# Designing a nanobody against an HTH myb-type protein

The target is an HTH myb-type domain-containing protein from Sphingomonadales, possibly a single domain of it.

Target sequence: MNTETAPKEAVRKARKYCVAQKARDDRLLRCLRILEAAADEGKECPTNAYLADMLGYAAPNMASGVVSLLETMGFIKVQRGRRNRVVTIVKTGSRTAGTVTSRKPGDWTEDQDAILMDGLAEGVGFTEIGRIVHKSKHACISRFNKLAAEMGEQAI

Starting nanobody, numbered sequentially: EVQLVESGGGLVQAGGSLRLSCAASGRTFVLLATGWFRQAPGKERTFVARIKWYTGKTYYADSVKGRFTISRDNAKNTVYLQMNSLKPEDTAIYYCAARTRGLGLTSYDYWGQGTQVTVSS

Here is the predicted structure of the unmutated complex.
């Protein structure tokens, strides 16, 4: 193995990774501050659509990923319901307003939602999407109508 | 019903730039995908670019990749096509199209009236 080539390649990879990590870190911090403000003010947890707009993301599911990462890193605790969530800030103990019901078997994950909506955007039918996400055609239609109503309310 | 209105077309010199806009309006709809298509005189309508609203993922025809950029403004239900390094072969009527239903499997549900882009030598 050529050791001179390996150090140059490692430096290139490290620089690319550091730039991507810094952008992610900036968005993580901004998201945390938004959630802290909502908790401190006793407001309901911001929606993923709102967070996506504030963080510069094109879609709500990308903001959901940031919230999940903050949870994994221990900055927040998230109680997720079927339609909402309550976020507790670990540092202060403050929490956003509201209450949630537990997630139930058969609920949709963020990844399943993305597969559904992107698949429909590509013209894939509900039957085939159902095979991919392991849901009935009717469950996919019902989920689409729910997600579409949420998106349409924000568009109006 | 959804209405799509294109704007931003015009006459431009080769090497120049234009930005097209497509504003979507309606009372009860969701955008799954918004795309740009173009039709030169005597030719079939061809795909240019597409954006998926839920994830924001984009796709471009090979002929425009690297020169055109599709983007969106969620608050305005508006999609943009930034066209740089324009060539005479980009001359066409540009149409905005939207897919709003999962059951419209092979085509877009709504189309705008088109905006003319003319690129002169």

None of these binders has been made or tested, so every structure and effect on binding is a prediction.

## The CDR3 and CDR2 loops

Q: The starting nanobody is our template, the best design so far. It has no reliable placement on the target, so Thr106 in CDR3 has no known partners. What does T106P do?

A: The variant underperforms in silico and is dropped. Its placement is also uncertain, leaving no contacts to explain why.

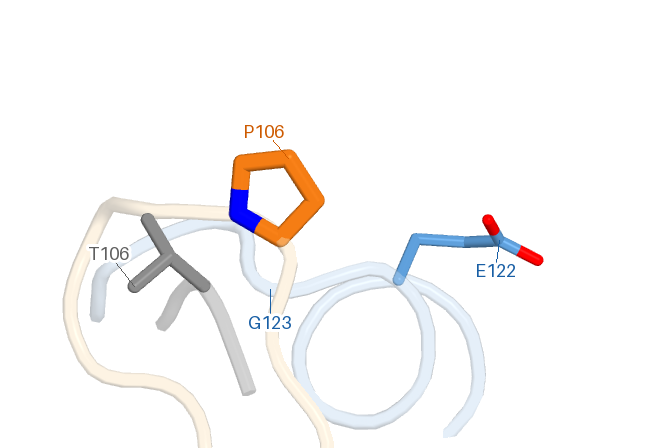
T106P near target Glu122 and Gly123, with the old side chain in gray, the new one in orange and target residues in blue. In every panel, a dashed line is a polar contact in that particular model; the text counts only contacts that most of the models share.

Q: Neither Tyr54 in CDR2 nor Leu105 in CDR3 has established contacts in the template. How does Y54L/L105N fare?

A: The pair is predicted to impair binding and is set aside. The binding position remains unresolved, and the two effects cannot be separated.

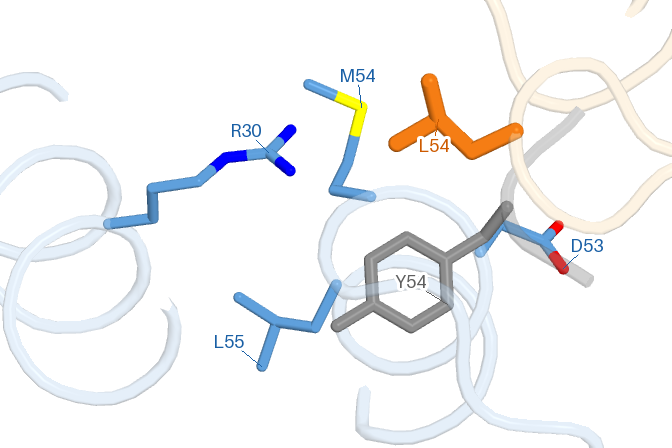
Y54L near target Arg30, Asp53, Met54 and Leu55, with the old binder laid onto the new pose.

Q: Leu103, also in CDR3, likewise has no assignable partners. What follows from L103T?

A: This variant outperforms the template in silico and replaces it. The nanobody now has a defined position, although Thr103 makes no lasting contact with the target. The benefit may be indirect, perhaps through the shape of the loop.

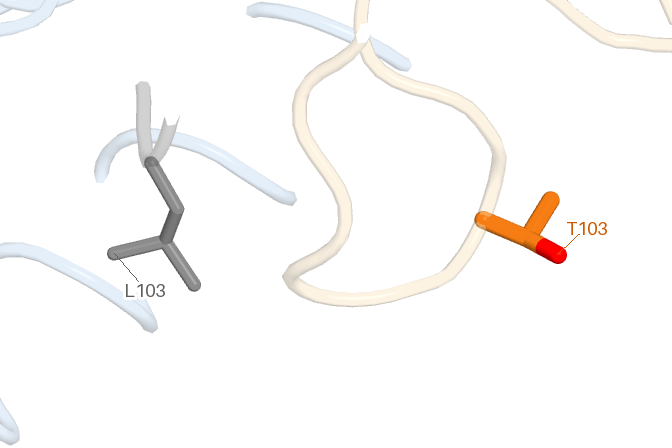
L103T, with the old binder laid onto the new pose and no target residue close enough to draw.

## Around target Leu120, Ala121 and Glu122

Q: Leu32 in CDR1 rests against Leu120 and Ala121 on a target helix. What happens with L32Y?

A: Binding is predicted to diminish, so Leu32 stays. The model can no longer place the nanobody reliably. A large ring with a polar hydroxyl may fit this nonpolar spot poorly.

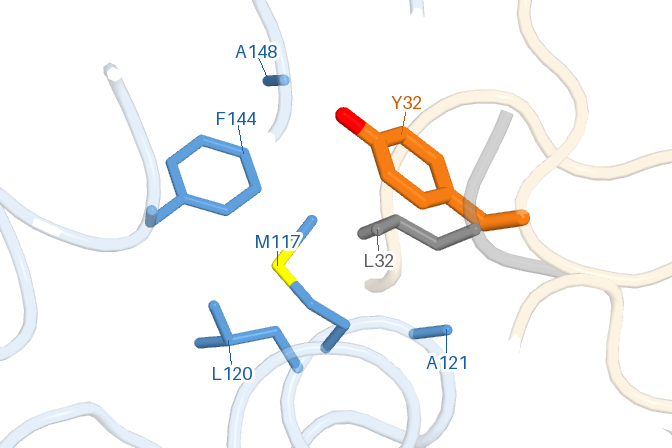
L32Y among target Met117, Leu120, Ala121, Phe144 and Ala148.

Q: While Leu32 meets target Leu120 and Ala121, binder Tyr54 lies across target Asp113, Ala114, Met117 and Met151. What is the effect of L32I/Y54H?

A: The variant underperforms badly in silico and is discarded. No dependable arrangement of the complex remains. Isoleucine branches closer to the backbone than leucine, and histidine is smaller and more polar than tyrosine, so either could disturb the fit.

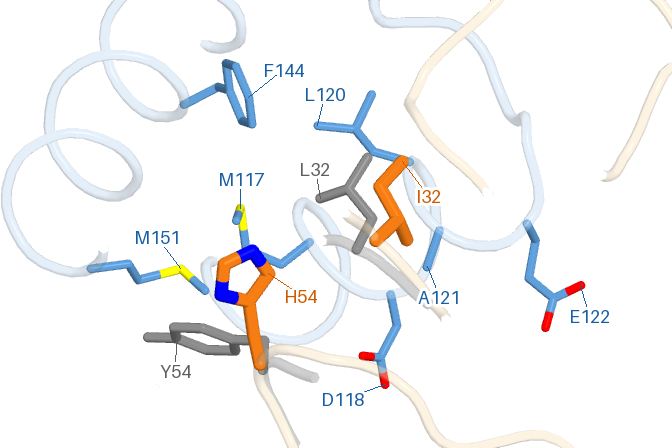
L32I/Y54H near target Met117, Asp118, Leu120, Ala121, Glu122, Phe144 and Met151, with the variant laid onto the earlier pose.

Q: Gly102 in CDR3 has no consistent contact with the target. How does the complex respond to G102P?

A: The change is predicted to stabilize the complex and joins the template. Pro102 nestles against target Leu120, Phe126 and Phe144, while binder Arg101 gives up its contact with Phe144. Proline probably offers this hydrophobic patch a compact nonpolar ring, and may also stiffen the loop.

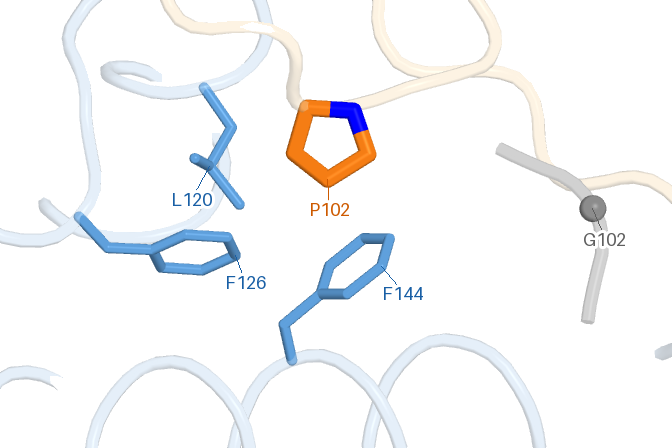
G102P beside target Leu120, Phe126 and Phe144, with the old binder laid onto the new pose.

Q: Val30 in CDR1 touches target Ala148 and Met151. Lys52 in CDR2 lies along target Asp118, Ala121 and Glu122, forming a salt bridge with Glu122. What comes of V30I/K52L?

A: The pair is predicted to boost binding greatly, and both changes enter the template. Ile30 contacts Ala148, while Leu52 sits against Asp118 and Glu122 without a salt bridge. Isoleucine may fit its spot better, or leucine may be easier to bury than a charged lysine, but neither can be credited alone.

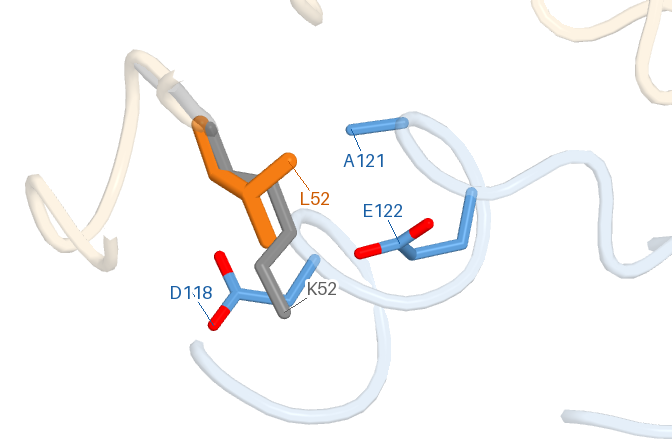
K52L beside target Asp118, Ala121 and Glu122.

Q: In this template, Leu32 still leans on target Leu120 and Ala121. What if L32G removes its side chain?

A: The variant underperforms in silico and is not kept. Gly32 only grazes Ala121, the nanobody shifts, and binder Ala33 and Arg99 stop packing against Ala121. Leucine seems to provide support that keeps these other residues seated.

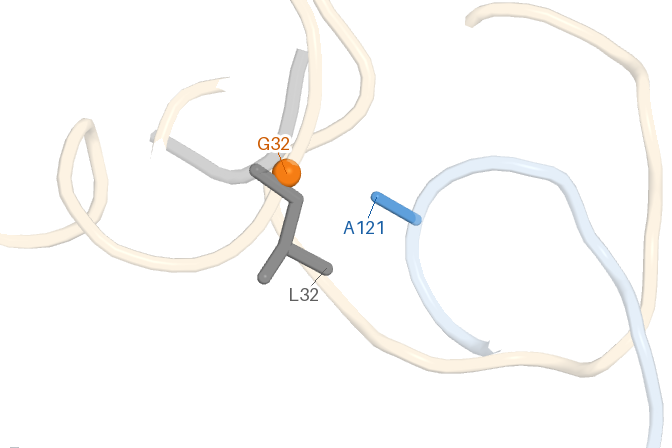
L32G beside target Ala121, with the old binder laid onto the new pose.

Q: Leu31 in CDR1 just brushes target Met151, and Pro102 meets target Leu120, Phe126 and Phe144. How does L31F/P102W compare?

A: It is predicted to destabilize the complex severely, and the template stands. Phe31 still only brushes Met151, while Trp102 keeps Leu120 and Phe126 but misses Phe144. Binder Ile30 and Asn77 reach target Gly152 and Ile156, respectively, and binder Ala33 leaves target Ala121. Added bulk may disturb the seating, though either ring could be responsible.

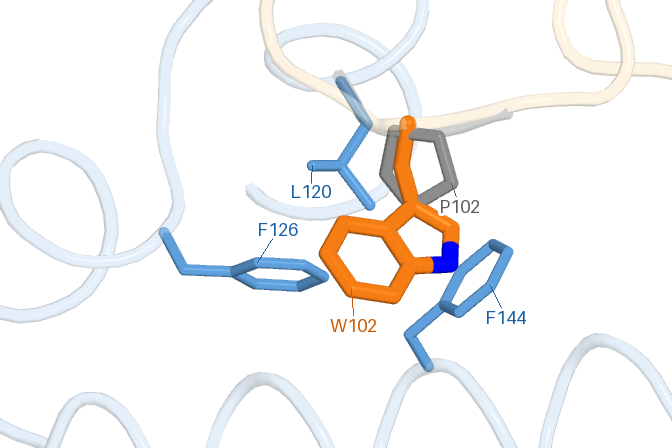
P102W beside target Leu120, Phe126 and Phe144.

## CDR2 and CDR3 along the target helix

Q: Thr55 in CDR2 touches target Ala114 and Asp118 and hydrogen-bonds to Asp118. What does T55A bring?

A: Predicted binding is strongly impaired, so threonine remains. The nanobody's position becomes uncertain. Alanine lacks both the hydroxyl that can bond to a carboxylate and part of threonine's packing surface, which probably accounts for the loss.

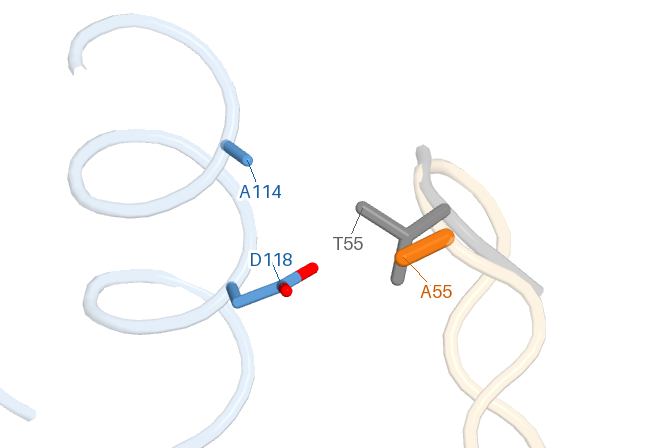
T55A near target Ala114 and Asp118.

Q: Binder Tyr54 now covers target Asp113, Ala114 and Met117. What does Y54H do on its own?

A: The variant falls far below the template in silico and is rejected. It has no trustworthy placement, so this change alone can unsettle the modelled interface. Histidine's smaller, more polar ring probably covers the alanine and methionine less well.

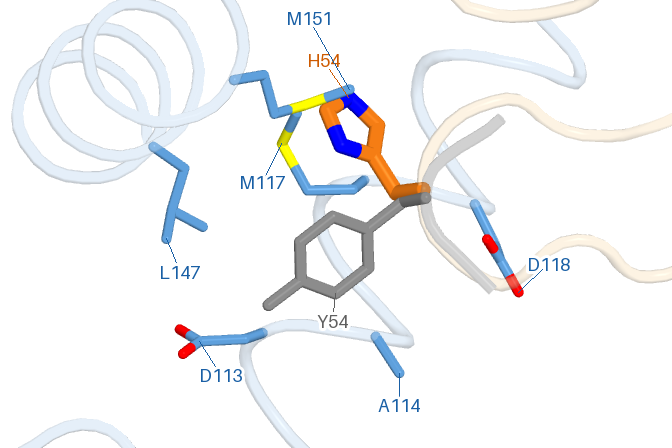
Y54H near target Asp113, Ala114, Met117, Asp118, Leu147 and Met151, with the variant laid onto the earlier pose.

Q: Arg99 in CDR3 lies against target Ala121 and hydrogen-bonds to its backbone. What happens when R99E reverses the charge?

A: The change is predicted to destabilize the complex and is left behind. Glu99 still touches Ala121, but the hydrogen bond is gone, as is binder Ala33's contact there. The nanobody shifts, with its Arg72 and Asn74 bonding to the backbones of target Ala58 and Tyr57, respectively. A likely cause is that glutamate cannot donate a hydrogen bond to a backbone carbonyl.

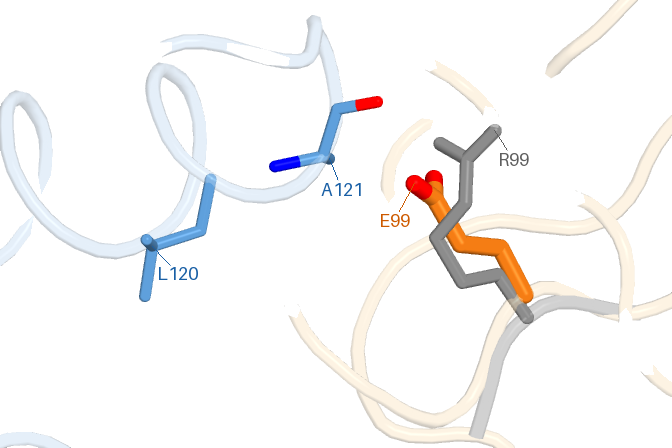
R99E near target Leu120 and Ala121, with the old binder laid onto the new pose.

Q: With Arg99 again packed and bonded at target Ala121, how does R99Y perform?

A: It underperforms in silico, and arginine is retained. Tyr99 touches Ala121 but bonds to the backbone of target Leu120 instead, and binder Ala33 loses Ala121. A hydrogen bond alone appears insufficient here; arginine's reach, flexibility or charge may also matter.

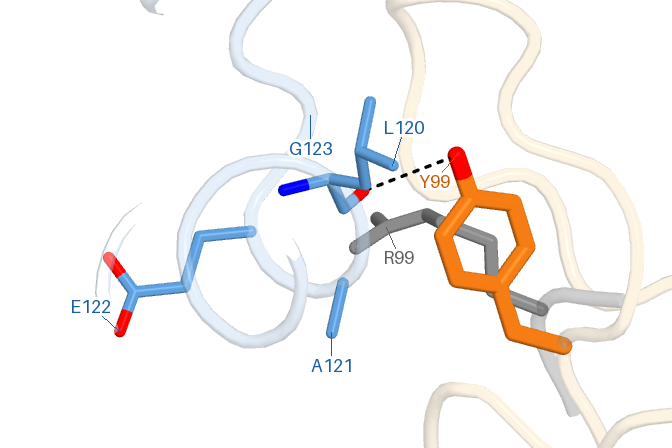
R99Y near target Leu120, Ala121, Glu122 and Gly123.

Q: Consider binder Tyr54 again, spread over target Asp113, Ala114 and Met117. What is the result of Y54N?

A: A steep fall in binding is predicted, and Tyr54 stays. The model finds no convincing position for the variant. Asparagine, like histidine, is smaller and polar, suggesting that this site needs tyrosine's broad packing surface.

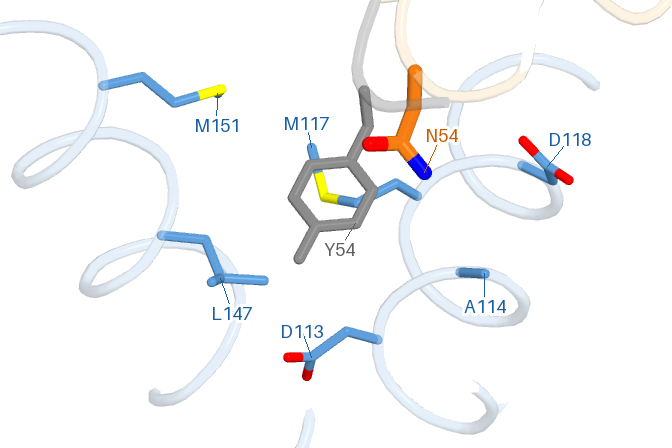
Y54N near target Asp113, Ala114, Met117, Asp118, Leu147 and Met151.

## CDR1 and CDR2 across the target's helices

Q: Binder Ile30 rests on Ala148, in another helix of the target. How does I30E affect the complex?

A: It is predicted to destabilize it greatly and is not adopted. Glu30 holds no stable contact and the nanobody moves, bringing its Phe29 onto target Gly152 and taking its Ala33 off target Ala121. A carboxylate is probably a poor match for a nonpolar surface that suits valine or isoleucine.

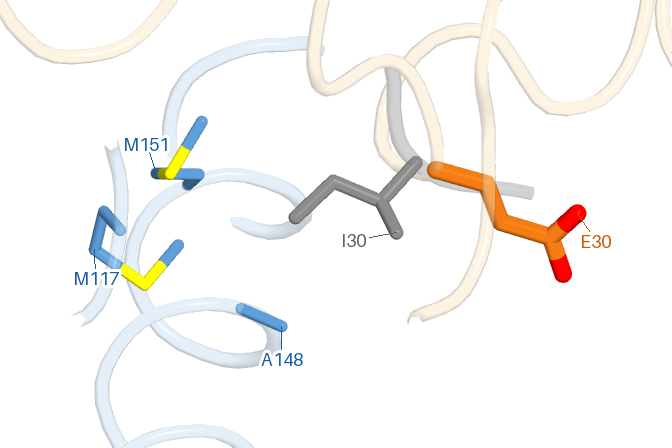
I30E near target Met117, Ala148 and Met151.

Q: In CDR2, Arg50 forms a salt bridge with target Glu122, and Leu52 lies against target Asp118 and Glu122. What does R50H/L52N yield?

A: The variant underperforms by a wide margin in silico, leaving the template unchanged. Its placement cannot be trusted. Short, mostly neutral histidine is unlikely to preserve the salt bridge, and asparagine offers less nonpolar surface than leucine, but their shares of the loss are unknown.

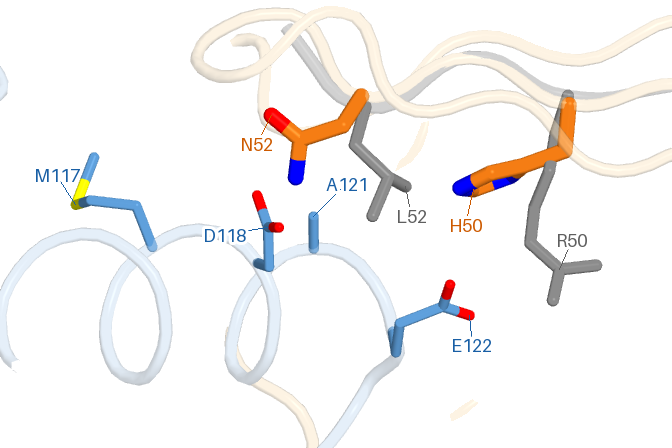
R50H/L52N near target Met117, Asp118, Ala121 and Glu122, with the variant laid onto the earlier pose.

Q: Binder Leu32 sits on target Leu120 and Ala121. What about L32F?

A: Phenylalanine is predicted to impair binding sharply, so leucine is kept. Phe32 retains both partners and adds target Phe144, but binder Ala33 loses target Ala121 and binder Pro102 loses target Phe126. The ring seems to gain its contact at its neighbors' expense. Together with tyrosine and glycine, this points to a spot sized for leucine.

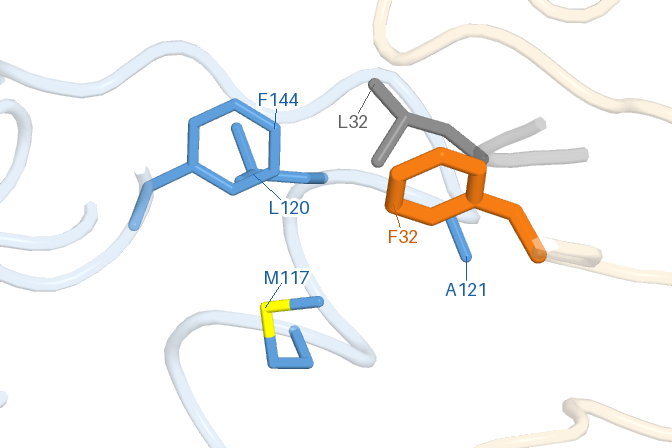
L32F among target Met117, Leu120, Ala121 and Phe144.

Q: Binder Arg50 pairs with target Glu122, and binder Tyr54 covers target Asp113, Ala114 and Met117. Where does R50H/Y54H lead?

A: Predicted binding diminishes drastically, and neither change is carried forward. The complex has no reliable arrangement. Since Y54H does this alone, the variant says little about position 50.

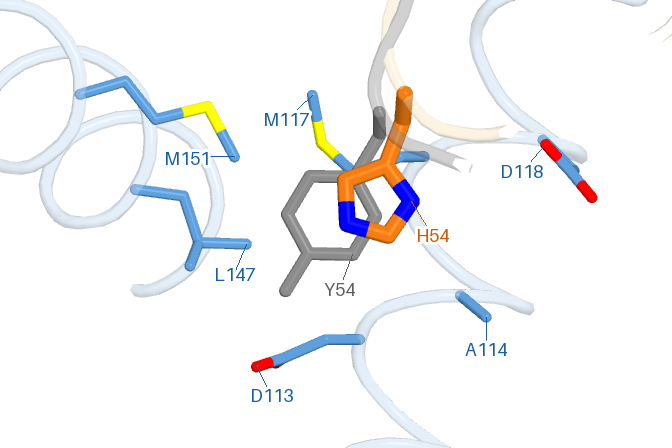
Y54H near target Asp113, Ala114, Met117, Asp118, Leu147 and Met151.

## The whole interface

The best design carries V30I/K52L/G102P/L103T. It far outperforms the starting nanobody in silico, and its interface is predicted with moderate confidence.

Final sequence: EVQLVESGGGLVQAGGSLRLSCAASGRTFILLATGWFRQAPGKERTFVARILWYTGKTYYADSVKGRFTISRDNAKNTVYLQMNSLKPEDTAIYYCAARTRPTGLTSYDYWGQGTQVTVSS

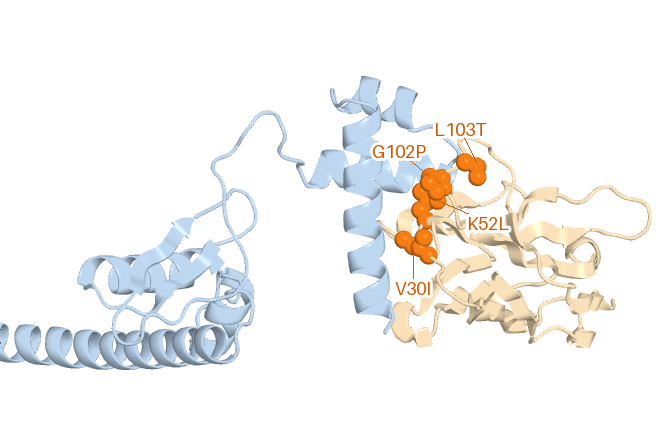
The final complex, with the target in pale blue, the binder in pale orange and side chains that differ from the start as orange spheres.

The predictions favor compact nonpolar side chains on this target's hydrophobic surface: binder Leu32 on target Leu120 and Ala121, Pro102 on target Leu120, Phe126 and Phe144, and Ile30 on target Ala148. Binder Ala33 also meets target Ala121, a contact lost in many of the weaker variants.

Along the target's acidic stretch, they favor a broad ring, binder Tyr54, over target Asp113, Ala114 and Met117, and a hydroxyl, binder Thr55, for target Asp118. Binder Leu52 packs against target Asp118 and Glu122 while Arg50 supplies the salt bridge to Glu122, although neither position was changed alone. Binder Arg99 is the preferred partner for the backbone of target Ala121, and threonine is favored over leucine at binder position 103 despite making no lasting contact.

The changes to avoid in the binder, by these predictions, are aromatic rings or glycine at 32, a negative charge at 30, smaller polar residues at 54, alanine at 55, and glutamate or tyrosine at 99. Enlarging 31 and 102 together is also disfavored. What this target appears to want is side chains that fit closely without displacing their neighbors.